Designing a nanobody against a GYD domain-containing protein

The surface covered by this nanobody lies on a GYD domain-containing protein from a Chloroflexota bacterium. It consists of two helical stretches and adjoining loop residues, where nonpolar side chains sit among polar and charged ones. All structures and binding outcomes described here are computed predictions, not measurements.

Target sequence: MATYIMLLKWTQQGVRAVTEAPDRIKQNRATADQMGIRSVGIWVTMGEYDLAAVFDAPDDQTMAAFALAVARRENSTSQTMRAFSEDEFVQIASGLPKDAGG

Starting nanobody: QVQLVESGGGLVQAGGSLRLSCAASGSISSIYNVGWYRQAPGKERELVAAIIISRGTTYYADSVKGRFTISRDNAKNTVYLQMNSLKPEDTAVYYCAALDLTLLYFYWGQGTQVTVSS

Predicted complex (target, then binder):
Amino acid sequence: MATYIMLLKWTQQGVRAVTEAPDRIKQNRATADQMGIRSVGIWVTMGEYDLAAVFDAPDDQTMAAFALAVARRENSTSQTMRAFSEDEFVQIASGLPKDAGG
Amino acid sequence: QVQLVESGGGLVQAGGSLRLSCAASGSISSIYNVGWYRQAPGKERELVAAIIISRGTTYYADSVKGRFTISRDNAKNTVYLQMNSLKPEDTAVYYCAALDLTLLYFYWGQGTQVTVSS
Repeated sequence: MATYIMLLKWTQQGVRAVTEAPDRIKQNRATADQMGIRSVGIWVTMGEYDLAAVFDAPDDQTMAAFALAVARRENSTSQTMRAFSEDEFVQIASGLPKDAGG
Repeated sequence: QVQLVESGGGLVQAGGSLRLSCAASGSISSIYNVGWYRQAPGKERELVAAIIISRGTTYYADSVKGRFTISRDNAKNTVYLQMNSLKPEDTAVYYCAALDLTLLYFYWGQGTQVTVSS
């Protein structure tokens, strides 16, 4: 399982029907669930982005398929970032070559 | 349109095994994956296992991992759930669901009862 952060903006179509957004979010969670993607958290936001979500997905291909499936409904566009927890980052950093001065 | 028919449910003693089948027919070329769900009385429906039809990649809920195995036979358009080491808490109606990613739509079967007695 890998962690991803998705930042999403409504399109004009999506905002015109924004009262349907709760149902769209519910449908997208059900889709993610059956794809083996766990919804860690979902927030509707104000500012540059309209929704931020955190997912754990089994691999990049699965997460990409989910993001594209959502985008094809034309209610939103998104940016998806592969994320590493603080603990995961400690492991990544520990694998880098040590300072040669030692 | 996609039609799903579950079979293989029944009554079994704790520790026993059952194999559920989900046979798909109709316009199945757009189905991305198939999942098995269960719903016990008074509880919400929960995903148990899923399999990506083209790749065979599987996913399992923690509560069944190591005991249940999902598999597919694409020639027969059938997905199986092998349930081993059954416990009374596995008692539920089991449903299969096919996910169409083009439509963002689920097709559901009618369900099959699984009852595990002590």

Numbering runs sequentially along each chain and follows no antibody scheme. Residues belong to the binder unless marked as the target's, and CDR1, CDR2 and CDR3 are its variable loops. Each variant is made from the parent, the best design so far.

1. With R55I in CDR2 and A97V in CDR3, predicted binding is essentially unchanged. Ile55 gives up arginine's salt bridge to target Asp59 and its contacts with target Gln61. Val97 keeps a backbone hydrogen bond to target Gln34 and adds packing there. Loss and gain may cancel, or both may matter little. The starting design remains the parent.

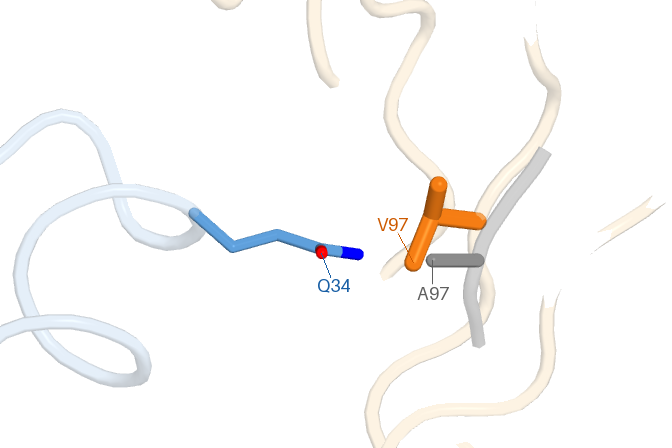
A97V beside target Gln34, with the old side chain gray, the new one orange and the target blue. Dashes in these pictures mark polar contacts in a single prediction; some don't hold up in repeat predictions, and the text doesn't count them.

2. N33S, in CDR1, is predicted to improve binding. Like asparagine, serine hydrogen-bonds to the side chain and backbone of target Gln34, and its own backbone now adds another bond. The shorter residue may let the binder settle closer, since Leu47, Ile52 and Arg55 gain contacts with target Asp33, Met35 and Thr62, respectively. This variant becomes the parent.

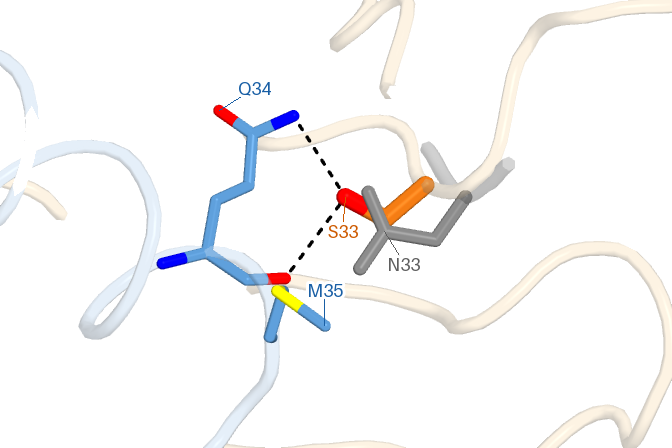
N33S with target Gln34 and Met35.

3. G35Y in CDR1, with L99E and F106Y in CDR3, is expected to reduce affinity greatly. The variant has no reliable pose, so only the old contacts offer clues. Gly35 grazes target Gln34, while Leu99 and Phe106 both rest against target Thr31 and Gln34. Added bulk or a buried charge could disrupt this patch. The parent stays.

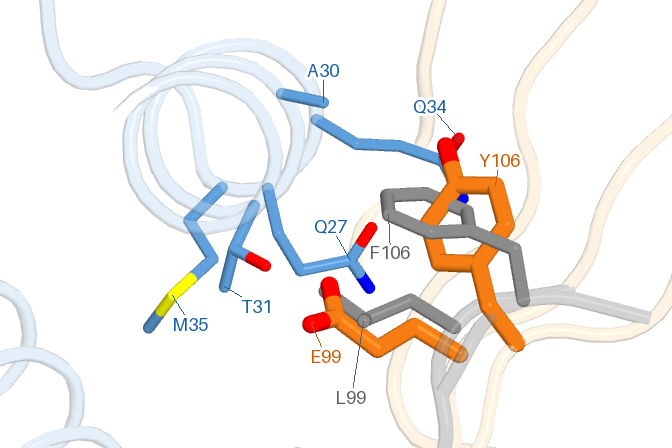
F106Y and L99E laid onto the parent's pose, near target Thr31, Gln34 and Met35.

4. The CDR2 changes I52L, T57I and Y59F come out ahead in the prediction. Leu52 still lies against target Met35, Ile57 now just reaches target Asp59, and Phe59 covers target Met35, Gly36 and Pro58 as tyrosine did. These contacts change little, but a less polar face plausibly suits this nonpolar patch. All three changes are carried forward.

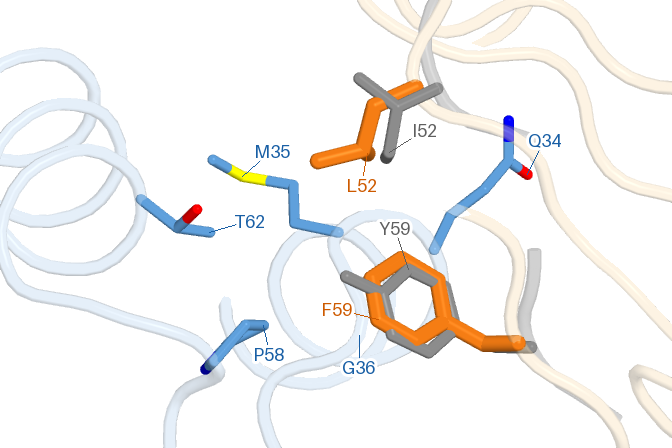
Y59F and I52L near target Met35, Gly36 and Pro58.

5. F59Y, a reversal in CDR2, is predicted to impair binding. Tyrosine keeps contact with target Gly36 but loses target Met35 and Pro58. This isolates one part of the previous variant and suggests that the hydroxyl is poorly accommodated here. Phe59 is retained.

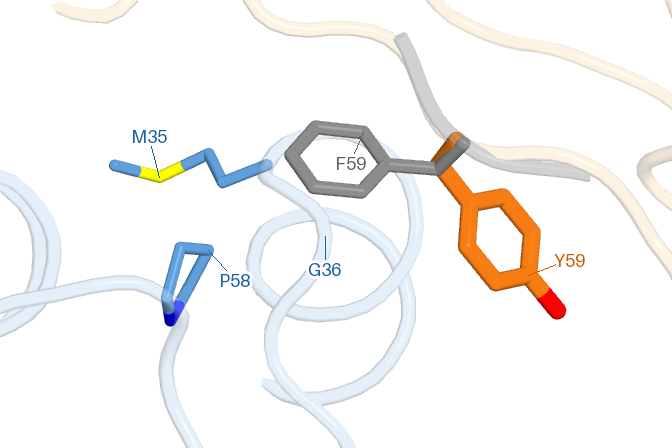
F59Y with target Met35, Gly36 and Pro58.

6. With A50S and R55H in CDR2 and F106I in CDR3, predicted binding is sharply reduced. Ser50 adds a hydrogen bond to the backbone of target Gln34, but His55 keeps none of arginine's contacts. Ile106 reaches only target Ala30 and Thr31, whereas phenylalanine also spans target Gln27 and Gln34. Ser33 loses two hydrogen bonds as well. The losses apparently outweigh the gains, and the parent stands.

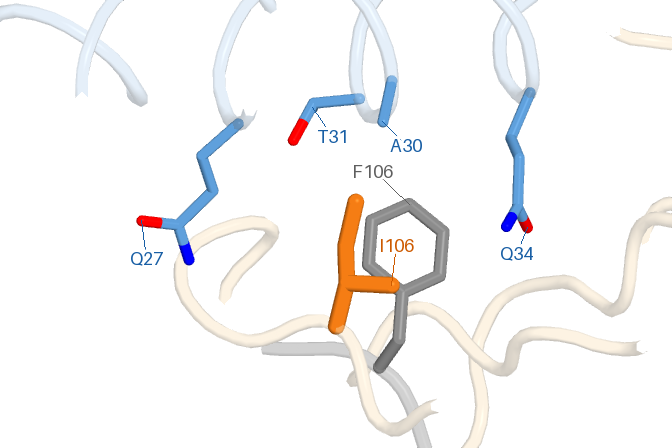
F106I with target Gln27, Ala30, Thr31 and Gln34.

7. Y32E in CDR1 and L101V in CDR3 come out behind in the prediction. In the parent, Tyr32 covers target Met35 and Ala65, and Leu101 covers target Met35 and Ala69. Glu32 makes no lasting contact, and Val101 only brushes target Ala69. Both changes strip packing from the methionine, a likely cost, and neither is kept.

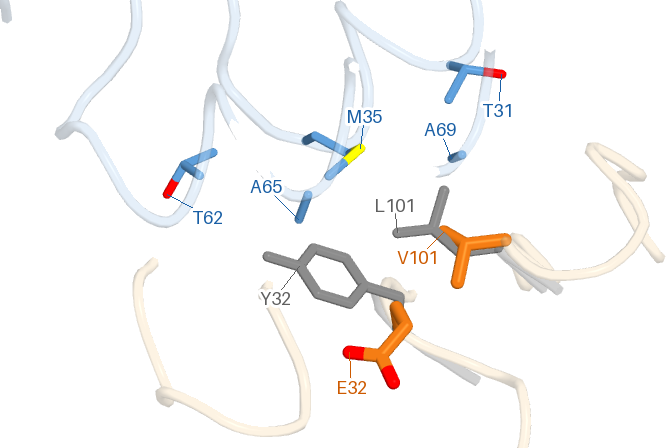
L101V and Y32E near target Met35, Ala65 and Ala69.

8. R55E, combined with L104I and F106I in CDR3, is predicted to impair binding severely. Glu55 loses the salt bridge to target Asp59, which may now repel it. Ile104 trades packing on target Gln27, Thr31 and Arg73 for target Arg72, and Ile106 again covers less of the helix. The whole pose shifts, so no single cause can be assigned. The parent is unchanged.

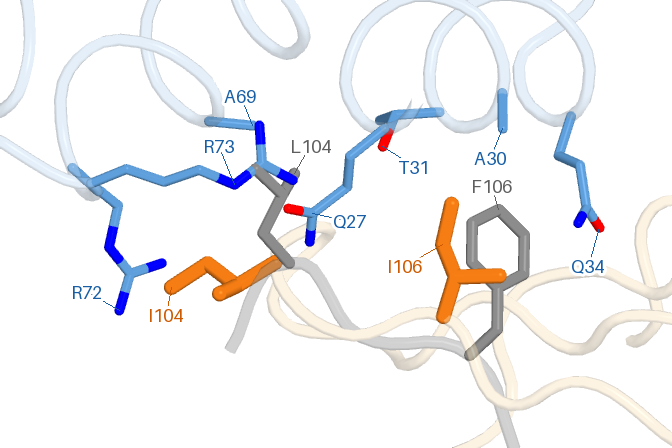
L104I and F106I near target Gln27, Thr31, Arg72 and Arg73.

9. Y32A, I57V and L104I, one change in each loop, are expected to reduce affinity substantially. Ala32 no longer reaches target Met35 or Ala65, and Val57 loses a marginal contact. Ile104 retains only target Arg73. Leu103 gains packing on target Met35 and Ala65, apparently without making up the loss. The variant is set aside.

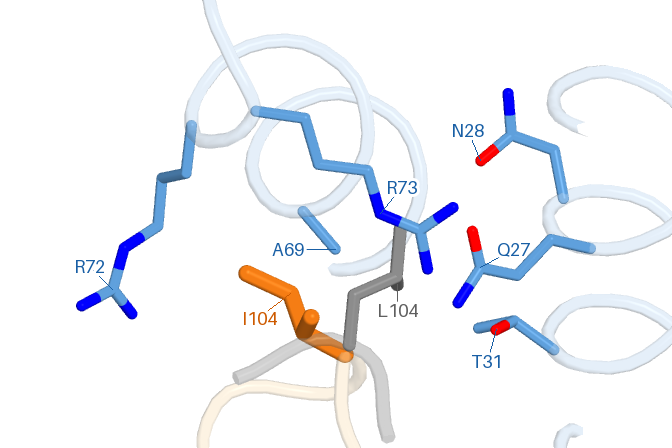
L104I near target Gln27, Thr31 and Arg73.

10. With V34N in CDR1 and R55K and F59V in CDR2, predicted binding is reduced. Binder position 34 hardly meets the target in either form, and Lys55 preserves the salt bridge to target Asp59. Val59 loses target Met35 and Pro58, as tyrosine did in variant 5, making it a plausible contributor. The parent stays.

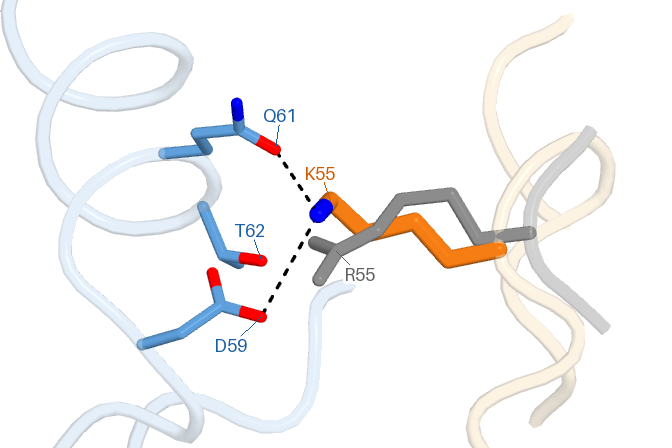
R55K with target Asp59, Gln61 and Thr62.

11. The CDR3 pair L104P and F106Y is predicted to impair binding. Pro104 keeps a backbone hydrogen bond to target Gln27 but none of leucine's packing. Tyr106 bonds to the backbone of target Ala30 and Thr31 while losing packing on target Gln27 and Thr31. The new polar contacts seem a poor exchange, and the pair is dropped.

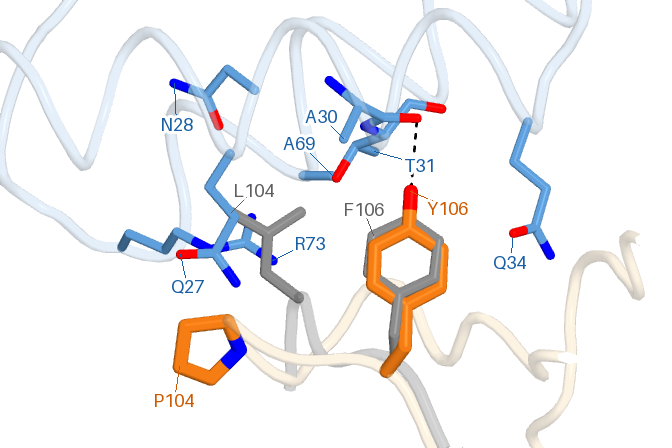
F106Y and L104P near target Gln27, Ala30, Thr31 and Arg73.

12. R55K, with T102V and F106Y in CDR3, comes out far behind in the prediction. Lys55 again holds the salt bridge, but Val102 loses the backbone hydrogen bond to target Arg73. Tyr106 bonds to the helix backbone and packs only against target Gln34, while Leu104 loses its bond to target Gln27 and its contact with target Thr31. CDR3 appears less well seated, and the parent is retained.

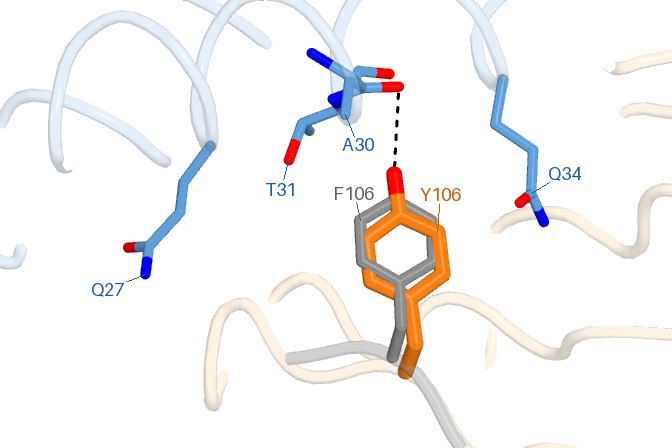
F106Y with target Gln27, Ala30, Thr31 and Gln34.

13. F106L alone is expected to reduce affinity greatly. Leucine touches target Ala30 and Gln34 but misses target Gln27 and Thr31. Being nonpolar is evidently not enough at this CDR3 position: the broad, flat ring probably bridges successive helical turns better. Phe106 stays.

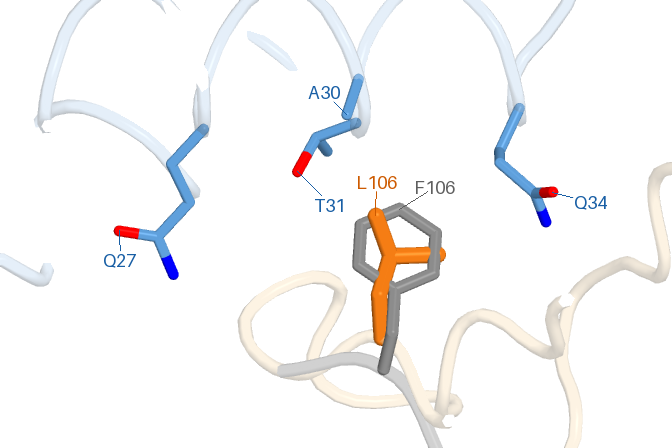
F106L with target Gln27, Ala30, Thr31 and Gln34.

14. With A50N and L52M in CDR2 and A98L in CDR3, predicted binding is much reduced. No dependable pose emerges, so the new contacts are unknown. In the parent, both alanines lie near target Gln34 and Leu52 meets target Met35. Larger replacements for the alanines may crowd the glutamine. None of the changes is kept.

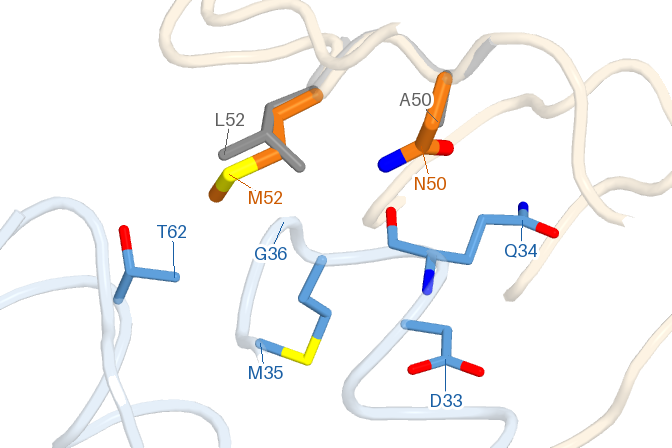
A50N and L52M laid onto the parent's pose, near target Gln34 and Met35.

15. A50Y, in CDR2, is predicted to impair binding severely. Tyrosine keeps alanine's contact with target Gln34 and adds packing and a hydrogen bond at target Gly36. However, framework residues Tyr37 and Leu47 lose their packing on target Gln34 and Asp33, respectively. The large ring seems to gain contacts at its neighbours' expense, and Ala50 remains.

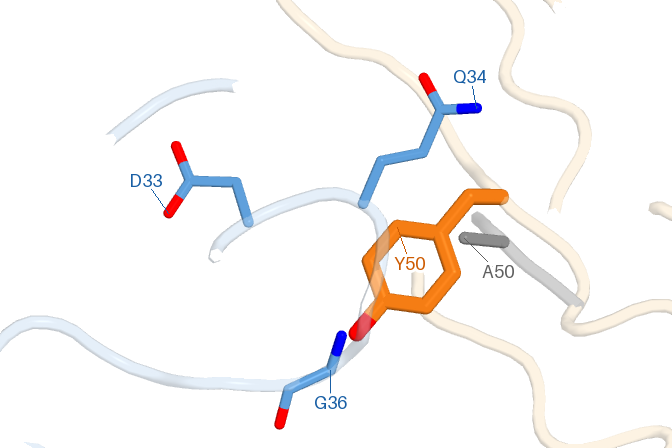
A50Y with target Asp33, Gln34 and Gly36.

16. V34P in CDR1 and L104I in CDR3 come out far behind in the prediction. Like valine, Pro34 scarcely meets the target, but adjacent Ser33 loses a hydrogen bond to target Gln34, perhaps because proline constrains the backbone. Ile104 packs against target Arg72 and Arg73, and no longer against target Gln27 and Thr31. Either change could be responsible, and the parent stands.

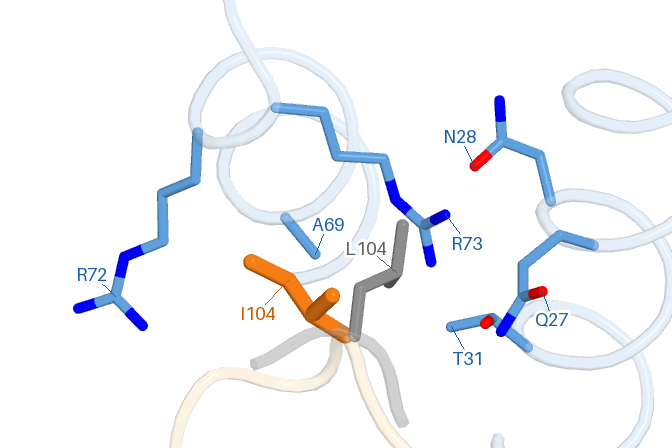
L104I near target Gln27, Thr31, Arg72 and Arg73.

17. L103I and L104M, in CDR3, are expected to enhance affinity. Position 103 only grazes target Arg73, before and after. Met104 keeps leucine's contacts and adds target Asn28, Ala69 and Val70. Its long, flexible side chain seems to fit between the two helices, making it the likelier contributor, although it is not tested alone. This variant becomes the parent.

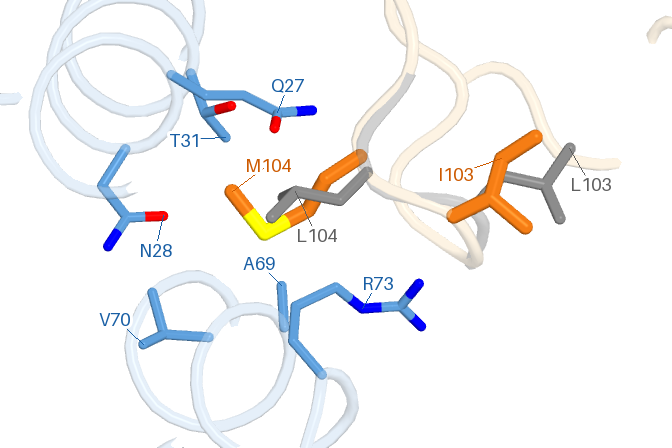
L104M and L103I near target Gln27, Asn28, Ala69, Val70 and Arg73.

18. With L52Y in CDR2, predicted binding is reduced. Tyrosine keeps the packing on target Met35, bonds to that residue's backbone, and adds packing and a hydrogen bond at target Thr62. Only Ser33's packing against target Gln34 is lost, so the contacts do not readily explain the outcome. Leu52 is retained.

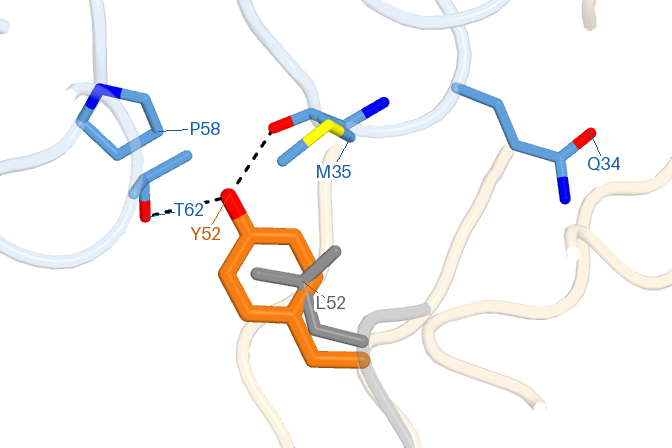
L52Y near target Gln34, Met35 and Thr62.

The best design overall is variant 17, which carries N33S, I52L, T57I, Y59F, L103I and L104M. Its predicted binding is far better than that of the starting nanobody, and its interface is modelled with confidence.

Final nanobody: QVQLVESGGGLVQAGGSLRLSCAASGSISSIYSVGWYRQAPGKERELVAAILISRGITFYADSVKGRFTISRDNAKNTVYLQMNSLKPEDTAVYYCAALDLTIMYFYWGQGTQVTVSS

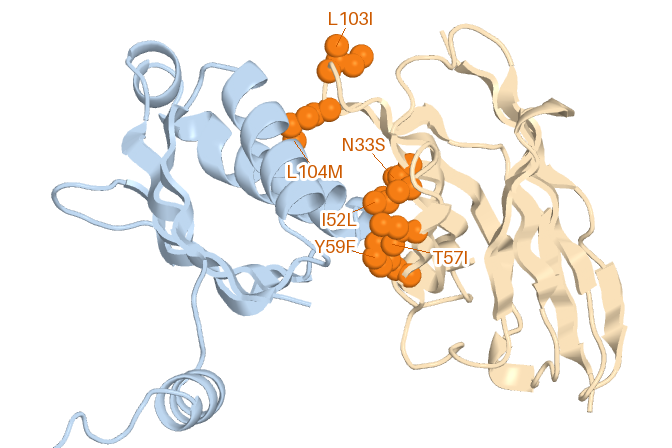
The final complex, with the target pale blue, the binder pale orange and side chains that differ from the start as orange spheres.

What does this target want from a binder? The predictions favor a close fit around target Gln34, with hydrogen bonds from a small Ser33, from Tyr37 and from the backbone of Ala97, and with a compact Ala50 alongside. Around target Met35 they favor nonpolar packing from Tyr32, Leu52, Phe59, Leu99 and Leu101. Along the helices, they favor a phenylalanine ring at binder position 106 and, probably, a flexible methionine at 104. Arg55 pairs with target Asp59, although one variant loses that bridge at no net predicted cost.

Single changes argue against tyrosine at binder positions 50, 52 and 59 and against leucine at 106. Combined changes argue, less directly, against isoleucine or proline at 104, isoleucine or tyrosine at 106, and shorter or charged side chains around target Met35. On this surface, the predictions generally favor keeping the existing packing intact over adding hydrogen bonds at its expense.